Engineer: Which surface of the target does this antibody Fv cover?

Analyst: A mostly helical face of the anti-sigma F factor antagonist from Bacillota, where hydrophobic side chains lie among polar and charged ones. The structures are computed, and so is each verdict on whether a substitution strengthens, weakens or maintains binding.

Engineer: Here are the sequences, numbered sequentially along each chain.

Target: MQLDFKVKNESLLVNFNGELDHHTAKYVRDKIDEAYADHNTNNIVIDLNNLNFMDSSGIGLLMGRYKIVTQKGGNLSIINVSPRVEKILKMSGILKIVNILDTDQADKFLRE

Starting design: VH: QITLKESGPTLVKPTQTLTLTCTVSGFSLDDSMMHWIRQPPGKALEWLGVIVDPEFMSYNAAFMSRLTITKDNSKNQVVLTMNNMDPVDTATYYCARFDNDQLGKLYWGQGTLVTVSS VL: DIQMTQSPSSLSASVGDRVTITCKASQDILDDLAWYQQKPGKAPKLLIYDASSRATGVPDRFSGSGYGTDFTFTISSLQPEDIATYFCQQLYPIPHTFGQGTKLEIK

The predicted pose of the binder on its target:
């Protein structure tokens, strides 16, 4: 699992590369929290384009980052979700709280 | 062999709190989303909620004011707590597992009938 | 909440018959639909997931189709052991609502 970080507008863009499971979740959590504190951004945007696998520990990670971001008055958003990962997100109910940006919204964000 | 078994009281008085335990074996609870579903006698199944990890759960809005689901991975247990039981809550209660390596696959427990009456 | 409307509510057929049950969602649920078999006193058994995929160990006579709002469940050649109530469930948004069921009897 590798993470790439960029600051775009007031958002921390986080690119996931590899697999997110309970073996990698602590590393990913610690790196995102460190980058979020270092860059002093309000929002987090998670890009899952290069995520090959996610289990239920990934849901907990997303929810934890959602709580941190909303305490600062920011938002957590997700882009480029595979059909398989989207079904896991739907089953968990996390999508009532966290939004997946559609293709147009994601393209607009990435251009600006 | 995957097993899920619901246990708890079979009779509850109105206004009392129901506590049901789902004990699992044959899989890792750490990696699994666990659901609670009930079926009133002769009626359709009702989805109650899901727990993903000890700190993330989602509830059916119809029940969320009195419903709590907890997960103890070390004990292989998921616990349903439902406050202020009413006779309309009489149902068979099931726990179920979603396994991430088989999308759309649910394993059900045998269910336990809970009757709410004076 | 998404309403799942299932028809017929009951059905009587002979061994060897082709049986068809439908389920309609009040909103687009893509292919996020499951079909279950439930026998009296037993837990539901998953037959079909993702609208058309058979669960492990489910006989070939059971099939599903559909996308969006209209879904069909078929038993190609009814067997005596297929006496049960059949339910659909949507898995798109929470709550993951169920159809009211179709009670299948053999003549």
């Amino acid at each position: 699992m590798q993470l790439d970080f960029k600051v775009k507008n007031e958002s921390l863009l986080v690119n996931f590369n590899g697999e997110l499971d309970h073996h990698t979740a602590k590393y990913v959590r610690d790196k995102i929290d460190e980058a979020y504190a270092d860059h002093n951004t309000n929002n987090i945007v998670i890009d899952l384009n290069n995520l090959n696998f996610m289990d239920s520990s990934g849901i907990g990670l997303l929810m934890g980052r959602y709580k941190i971001v909303t305490q600062k008055g920011g938002n957590l958003s997700i882009i480029n979700v595979s059909p398989r990962v989207e079904k896991i997100l739907k089953m968990s109910g996390i999508l009532k709280i966290v939004n997946i940006l559609d293709t147009d919204q994601a393209d607009k964000f990435l251009r600006e | 062999q995957i097993t899920l078994k619901e246990s708890g009281p079979t009779l509850v008085k109105p206004t009392q709190t129901l506590t049901l335990t789902c004990t699992v074996s044959g899989f890792s609870l750490d990696d699994s989303m666990m659901h609670w579903i009930r079926q009133p006698p002769g009626k359709a199944l009702e989805w109650l909620g899901v727990i993903v990890d000890p700190e993330f759960m989602s509830y059916n809005a119809a029940f969320m004011s009195r419903l709590t689901i907890t997960k103890d991975n070390s004990k292989n247990q998921v616990v349903l707590t439902m406050n202020n039981m009413d006779p309309v809550d009489t149902a068979t209660y099931y726990c179920a597992r979603f396994d991430n390596d088989q999308l759309g696959k649910l394993y059900w427990g045998q269910g336990t009938l809970v009757t709410v009456s004076s | 909440d998404i309403q799942m409307t299932q028809s017929p509510s009951s059905l009587s057929a002979s061994v060897g018959d082709r049986v068809t049950i439908t389920c309609k969602a009040s909103q687009d649920i893509l292919d996020d639909l499951a079909w279950y078999q439930q026998k009296p006193g037993k837990a539901p058994k998953l037959l079909i997931y993702d609208a058309s995929s058979r669960a492990t160990g489910v006989p070939d006579r059971f099939s599903g189709s559909g996308y969006g709002t209209d879904f069909t469940f078929t038993i190609s050649s009814l067997q005596p052991e297929d006496i049960a109530t059949y339910f659909c469930q949507q898995l798109y948004p929470i709550p993951h609502t169920f159809g009211q069921g179709t009670k299948l009897e053999i003549k």

Let's mark antibody residues VH or VL and leave target residues unprefixed. What does VH L103V do?

Analyst: It is predicted to be harmless. The CDR-H3 leucine rests against R84, while valine touches R84, K87 and I88. The extra contacts bring no clear advantage, so leucine stays.

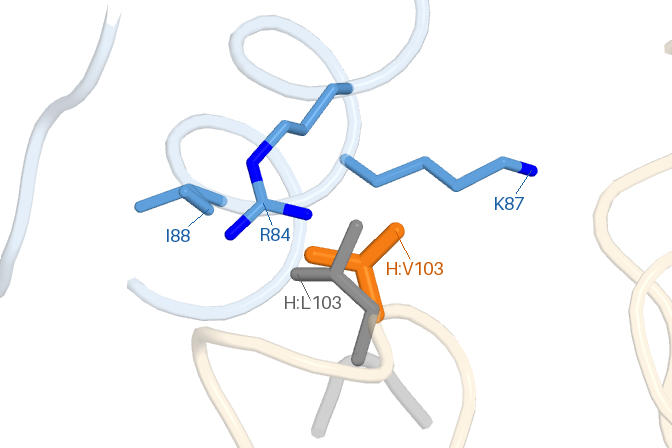
VH L103V beside R84, K87 and I88, with the old side chain gray, the new one orange and target residues blue. In every panel, a dashed line is a polar contact in that particular model; the description keeps to bonds found in a majority of the models.

Engineer: And VH D31S, in CDR-H1?

Analyst: This mutant is more likely to bind, by the model. Aspartate hydrogen-bonds to H22 but puts its negative charge near D55. Serine lies against D55 and adds a backbone-to-backbone hydrogen bond with S56, which also gains a bond to VH D30. Relief of charge repulsion probably contributes. This becomes the best design so far.

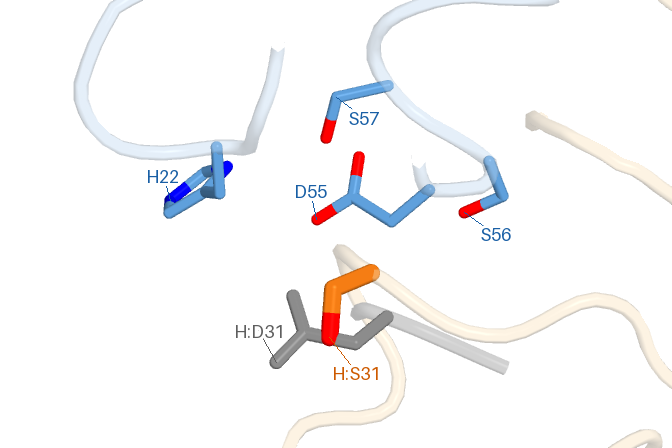
VH D31S with H22, D55, S56 and S57.

Engineer: What happens if VL P93D is added?

Analyst: The substitution is predicted to be helpful. The CDR-L3 proline has no lasting contact with the target, whereas aspartate forms a salt bridge with K96, a plausible source of the gain. It is carried forward with VH D31S.

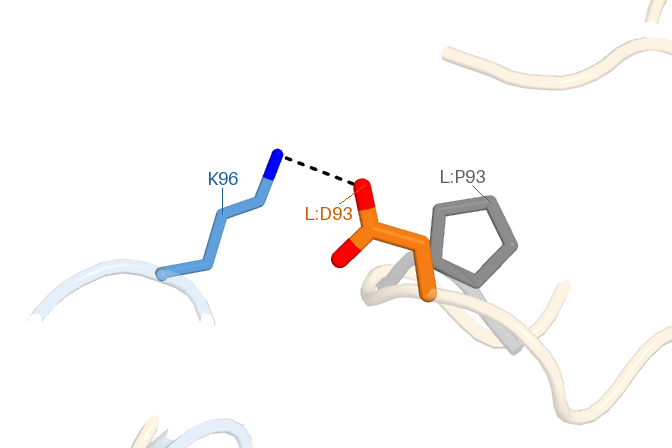
VL P93D and the target's K96.

Engineer: How about VH F56Y?

Analyst: Binding is less likely, by the model. This CDR-H2 phenylalanine sits against I59, M63, I94 and I97. Tyrosine hydrogen-bonds to the backbone of G93 and I94 but loses I59 and I97. Accommodating the hydroxyl may draw the ring away from that hydrophobic patch. Phenylalanine stays.

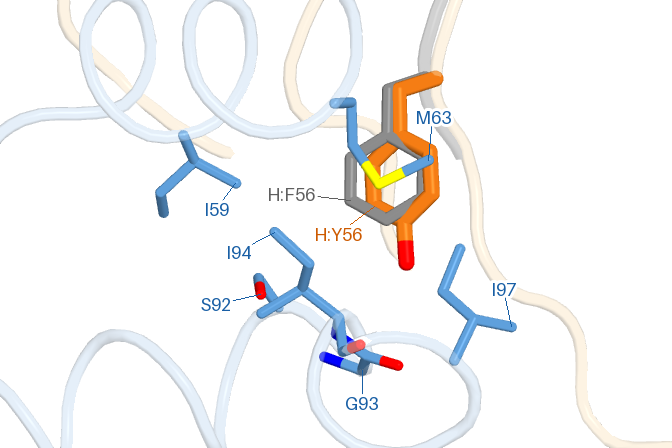
VH F56Y among I59, M63, G93, I94 and I97.

Engineer: Does VH D30L change anything?

Analyst: It is predicted to be harmless, without being an improvement. Leucine keeps this CDR-H1 position's backbone hydrogen bond to S56, adds one to S57 and touches H22. Elsewhere, VH L103 gains contacts while VH D101 loses its salt bridge with R84, so the effects may cancel. It is not kept.

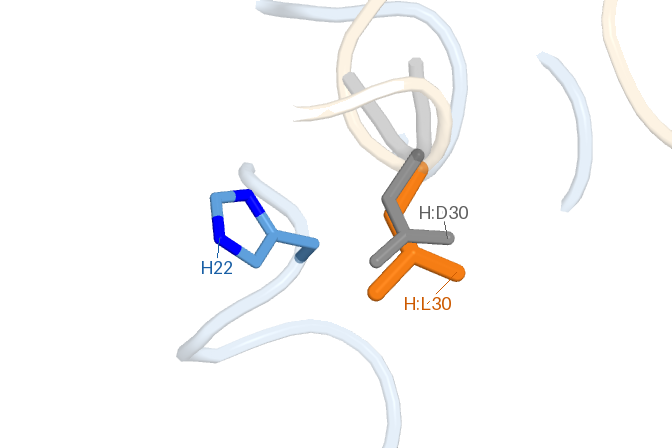
VH D30L near H22.

Engineer: What about VH S31I?

Analyst: That one is predicted to be harmful. Isoleucine still touches H22, but the D55 contact and the backbone-to-backbone bond with S56 disappear, as does the bridge from VH D101 to R84. A bulky, branched side chain seems to fit this polar spot poorly, so serine remains.

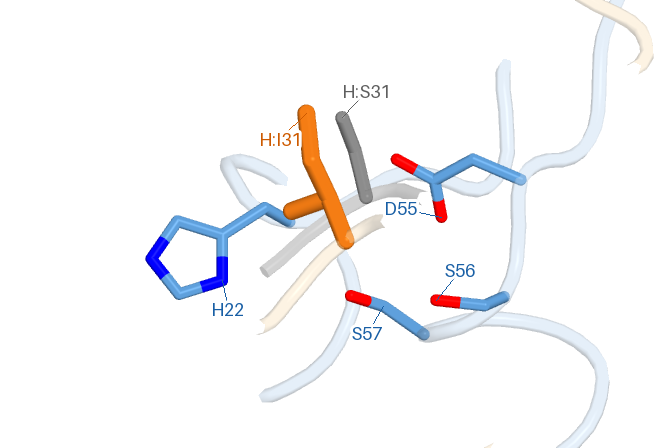
VH S31I alongside H22, D55, S56 and S57.

Engineer: How does VH V52Y fare?

Analyst: By the model, it is far less likely to bind than the best design so far. The CDR-H2 valine nestles against S56, I59 and S92. Tyrosine gives up S56 and reaches M63, and the antibody shifts on the target. Despite some new contacts, VH M33 loses M91, VH V50 loses S92 and VH F56 loses I94. The ring is probably too large for the space, and valine is retained.

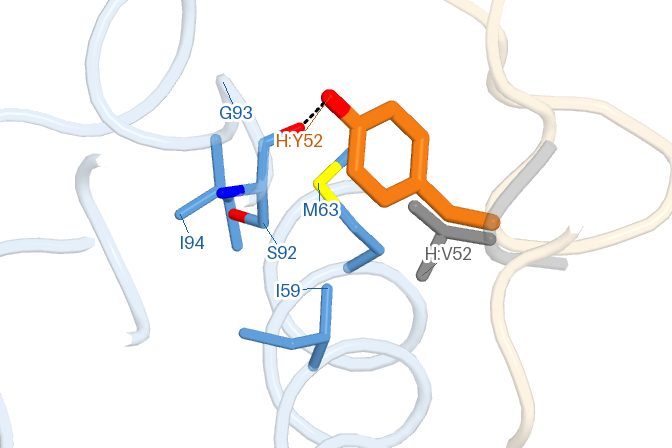
VH V52Y with I59, M63, S92 and I94, the earlier binder superimposed on the new pose.

Engineer: And VH D30A?

Analyst: The model finds binding about as likely as before. Alanine makes the same backbone hydrogen bond to S56, suggesting that the carboxylate is dispensable. The best design so far is unchanged.

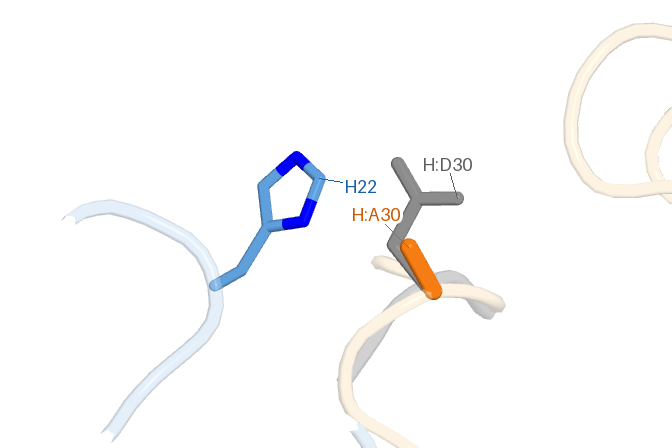
VH D30A shown with H22.

Engineer: What of VH S32N, in the same loop?

Analyst: It is predicted to be harmless. Both residues make a backbone hydrogen bond to S56, which appears to tolerate either side chain. Serine stays.

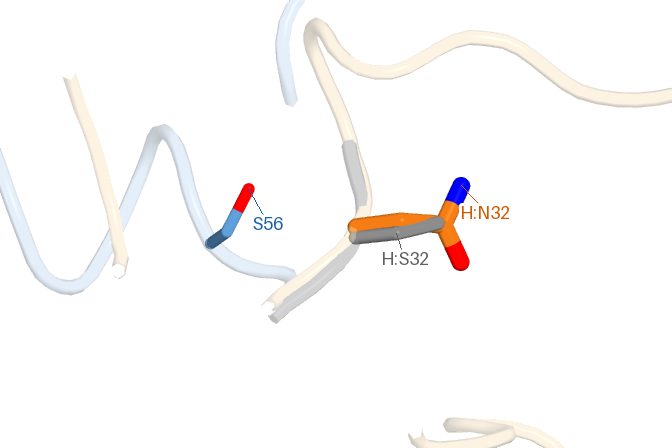
VH S32N next to S56.

Engineer: What does VH S58T do in CDR-H2?

Analyst: It leaves the design about equally likely to bind, by the model. Threonine also carries a hydroxyl and preserves the hydrogen bond to the S92 backbone. An added contact with G93 brings no evident benefit, and the mutant is set aside.

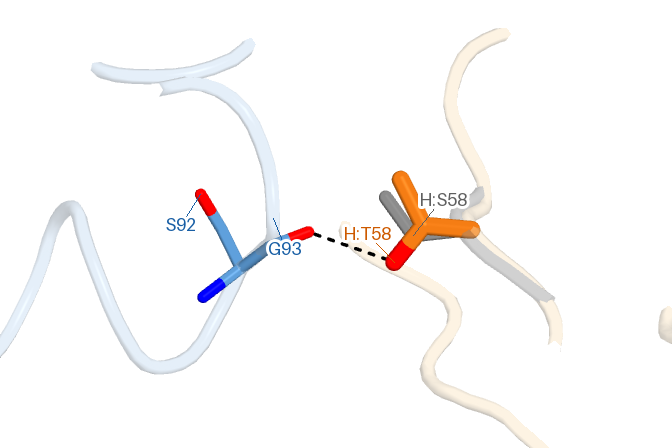
VH S58T with S92 and G93.

Engineer: How about the pair VH D30A/D53T?

Analyst: Together they are predicted to be helpful, and both enter the best design so far. Alanine keeps the backbone bond to S56. In CDR-H2, aspartate only grazes G60, and threonine brushes S56 and G60. The bridge from VH D101 to R84 is lost. Since VH D30A alone is neutral, VH D53T presumably matters, by itself or with its partner, but these contacts don't explain the gain.

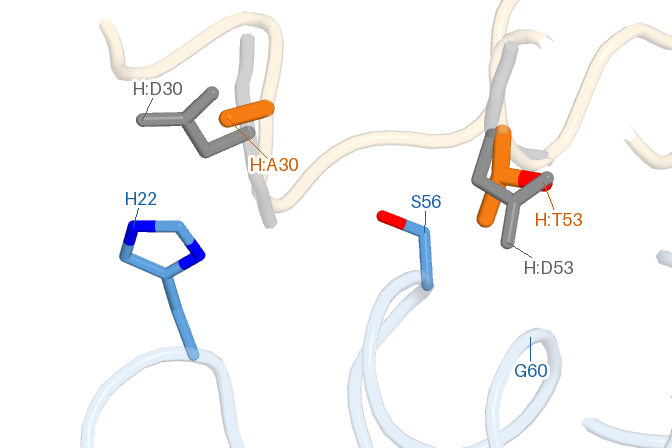
VH D30A/D53T with H22, S56 and G60.

Engineer: And VH V52Y on this background?

Analyst: It is predicted to be very harmful. Valine still fits against S56, I59 and S92, whereas the tyrosine mutant cannot be placed reliably on the target, leaving no new contacts to interpret. Crowding is again a reasonable guess, and valine stays.

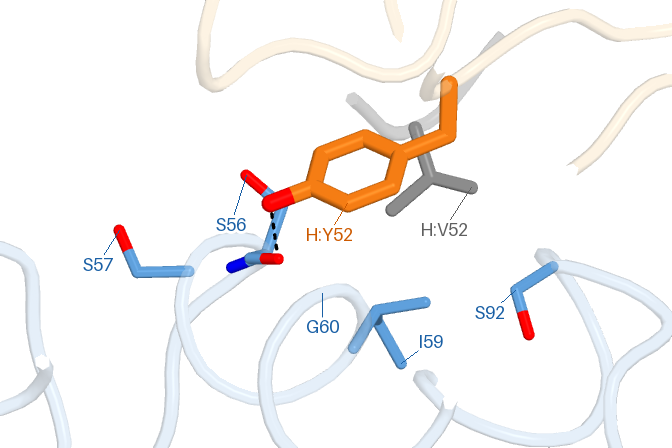
VH V52Y with S56, S57, I59, G60 and S92.

Engineer: What comes of VH N100M?

Analyst: This CDR-H3 substitution is predicted to be harmless. Methionine trades asparagine's contact with F53 for one with I88, keeping the D55 contact and the backbone hydrogen bond to R84. It looks like an even exchange and is not adopted.

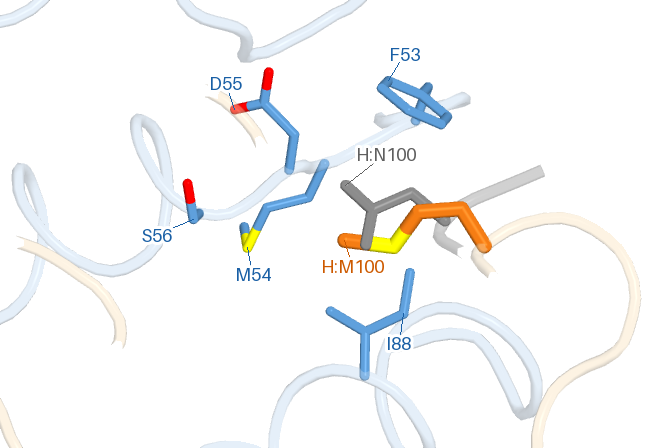
VH N100M amid F53, M54, D55, S56 and I88.

Engineer: And VH S58F?

Analyst: The model makes this mutant less likely to bind. Phenylalanine touches M63, S92, G93 and I94 but forfeits the hydrogen bond to the S92 backbone that serine and threonine share. VH F56 also loses I59 and I94, and VH V50 loses S92, as though the new ring displaces its neighbors. Serine is kept.

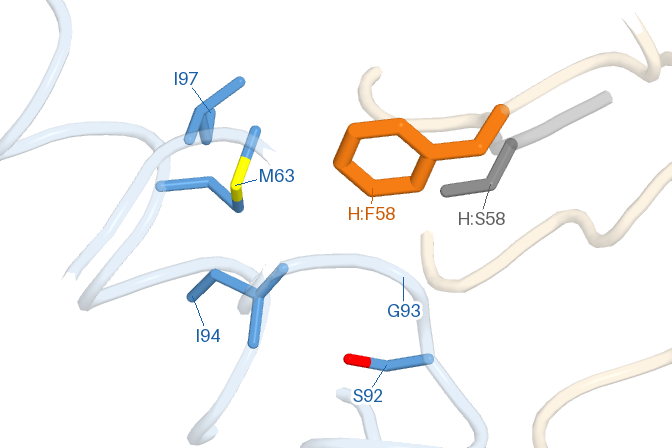
VH S58F beside M63, S92, G93, I94 and I97.

Engineer: What about VH S28L?

Analyst: Harmless, according to the prediction. The CDR-H1 serine makes no persistent contact, while leucine reaches H22. As with VH D30L, touching that histidine seems to add little, so it is not carried forward.

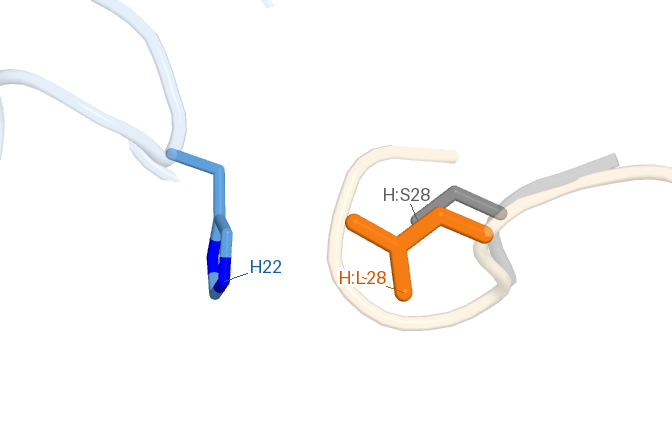
VH S28L and the target's H22.

Engineer: Which design is best overall?

Analyst: The one carrying VH D30A/D31S/D53T and VL P93D. By the model, it is far more likely to bind than the starting design, and its interface is predicted with confidence.

Its sequence: VH: QITLKESGPTLVKPTQTLTLTCTVSGFSLASSMMHWIRQPPGKALEWLGVIVTPEFMSYNAAFMSRLTITKDNSKNQVVLTMNNMDPVDTATYYCARFDNDQLGKLYWGQGTLVTVSS VL: DIQMTQSPSSLSASVGDRVTITCKASQDILDDLAWYQQKPGKAPKLLIYDASSRATGVPDRFSGSGYGTDFTFTISSLQPEDIATYFCQQLYDIPHTFGQGTKLEIK

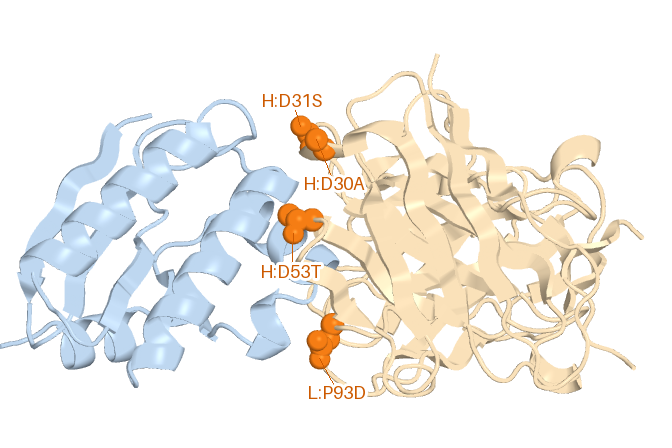
The whole final complex, with the target pale blue, the binder pale orange and side chains that differ from the start as orange spheres.

Engineer: So what does this target want from a binder?

Analyst: The predictions favor a closely fitted hydrophobic center: compact VH V52 against I59 and S92, the nonpolar ring of VH F56 on I59, M63, I94 and I97, and VH M33, VH F98 and VL L91 around M91. Beside it, they favor a small hydroxyl-bearing residue at VH 58 to bond with the S92 backbone.

Charge should suit the local surface. VL D31, VL D32 and VL D50 pair with K87, VL D32 also with K90, and VL D93 with K96. Near D55, the preference is for a small, uncharged serine at VH 31, in a loop that holds S56 through backbone hydrogen bonds.

The predictions argue against aspartate or isoleucine at VH 31, large rings at VH 52 or VH 58, and a hydroxyl on the ring at VH 56. VH positions 28, 30, 32, 100 and 103 tolerate the substitutions tried, but extra contacts there are not enough to improve predicted binding.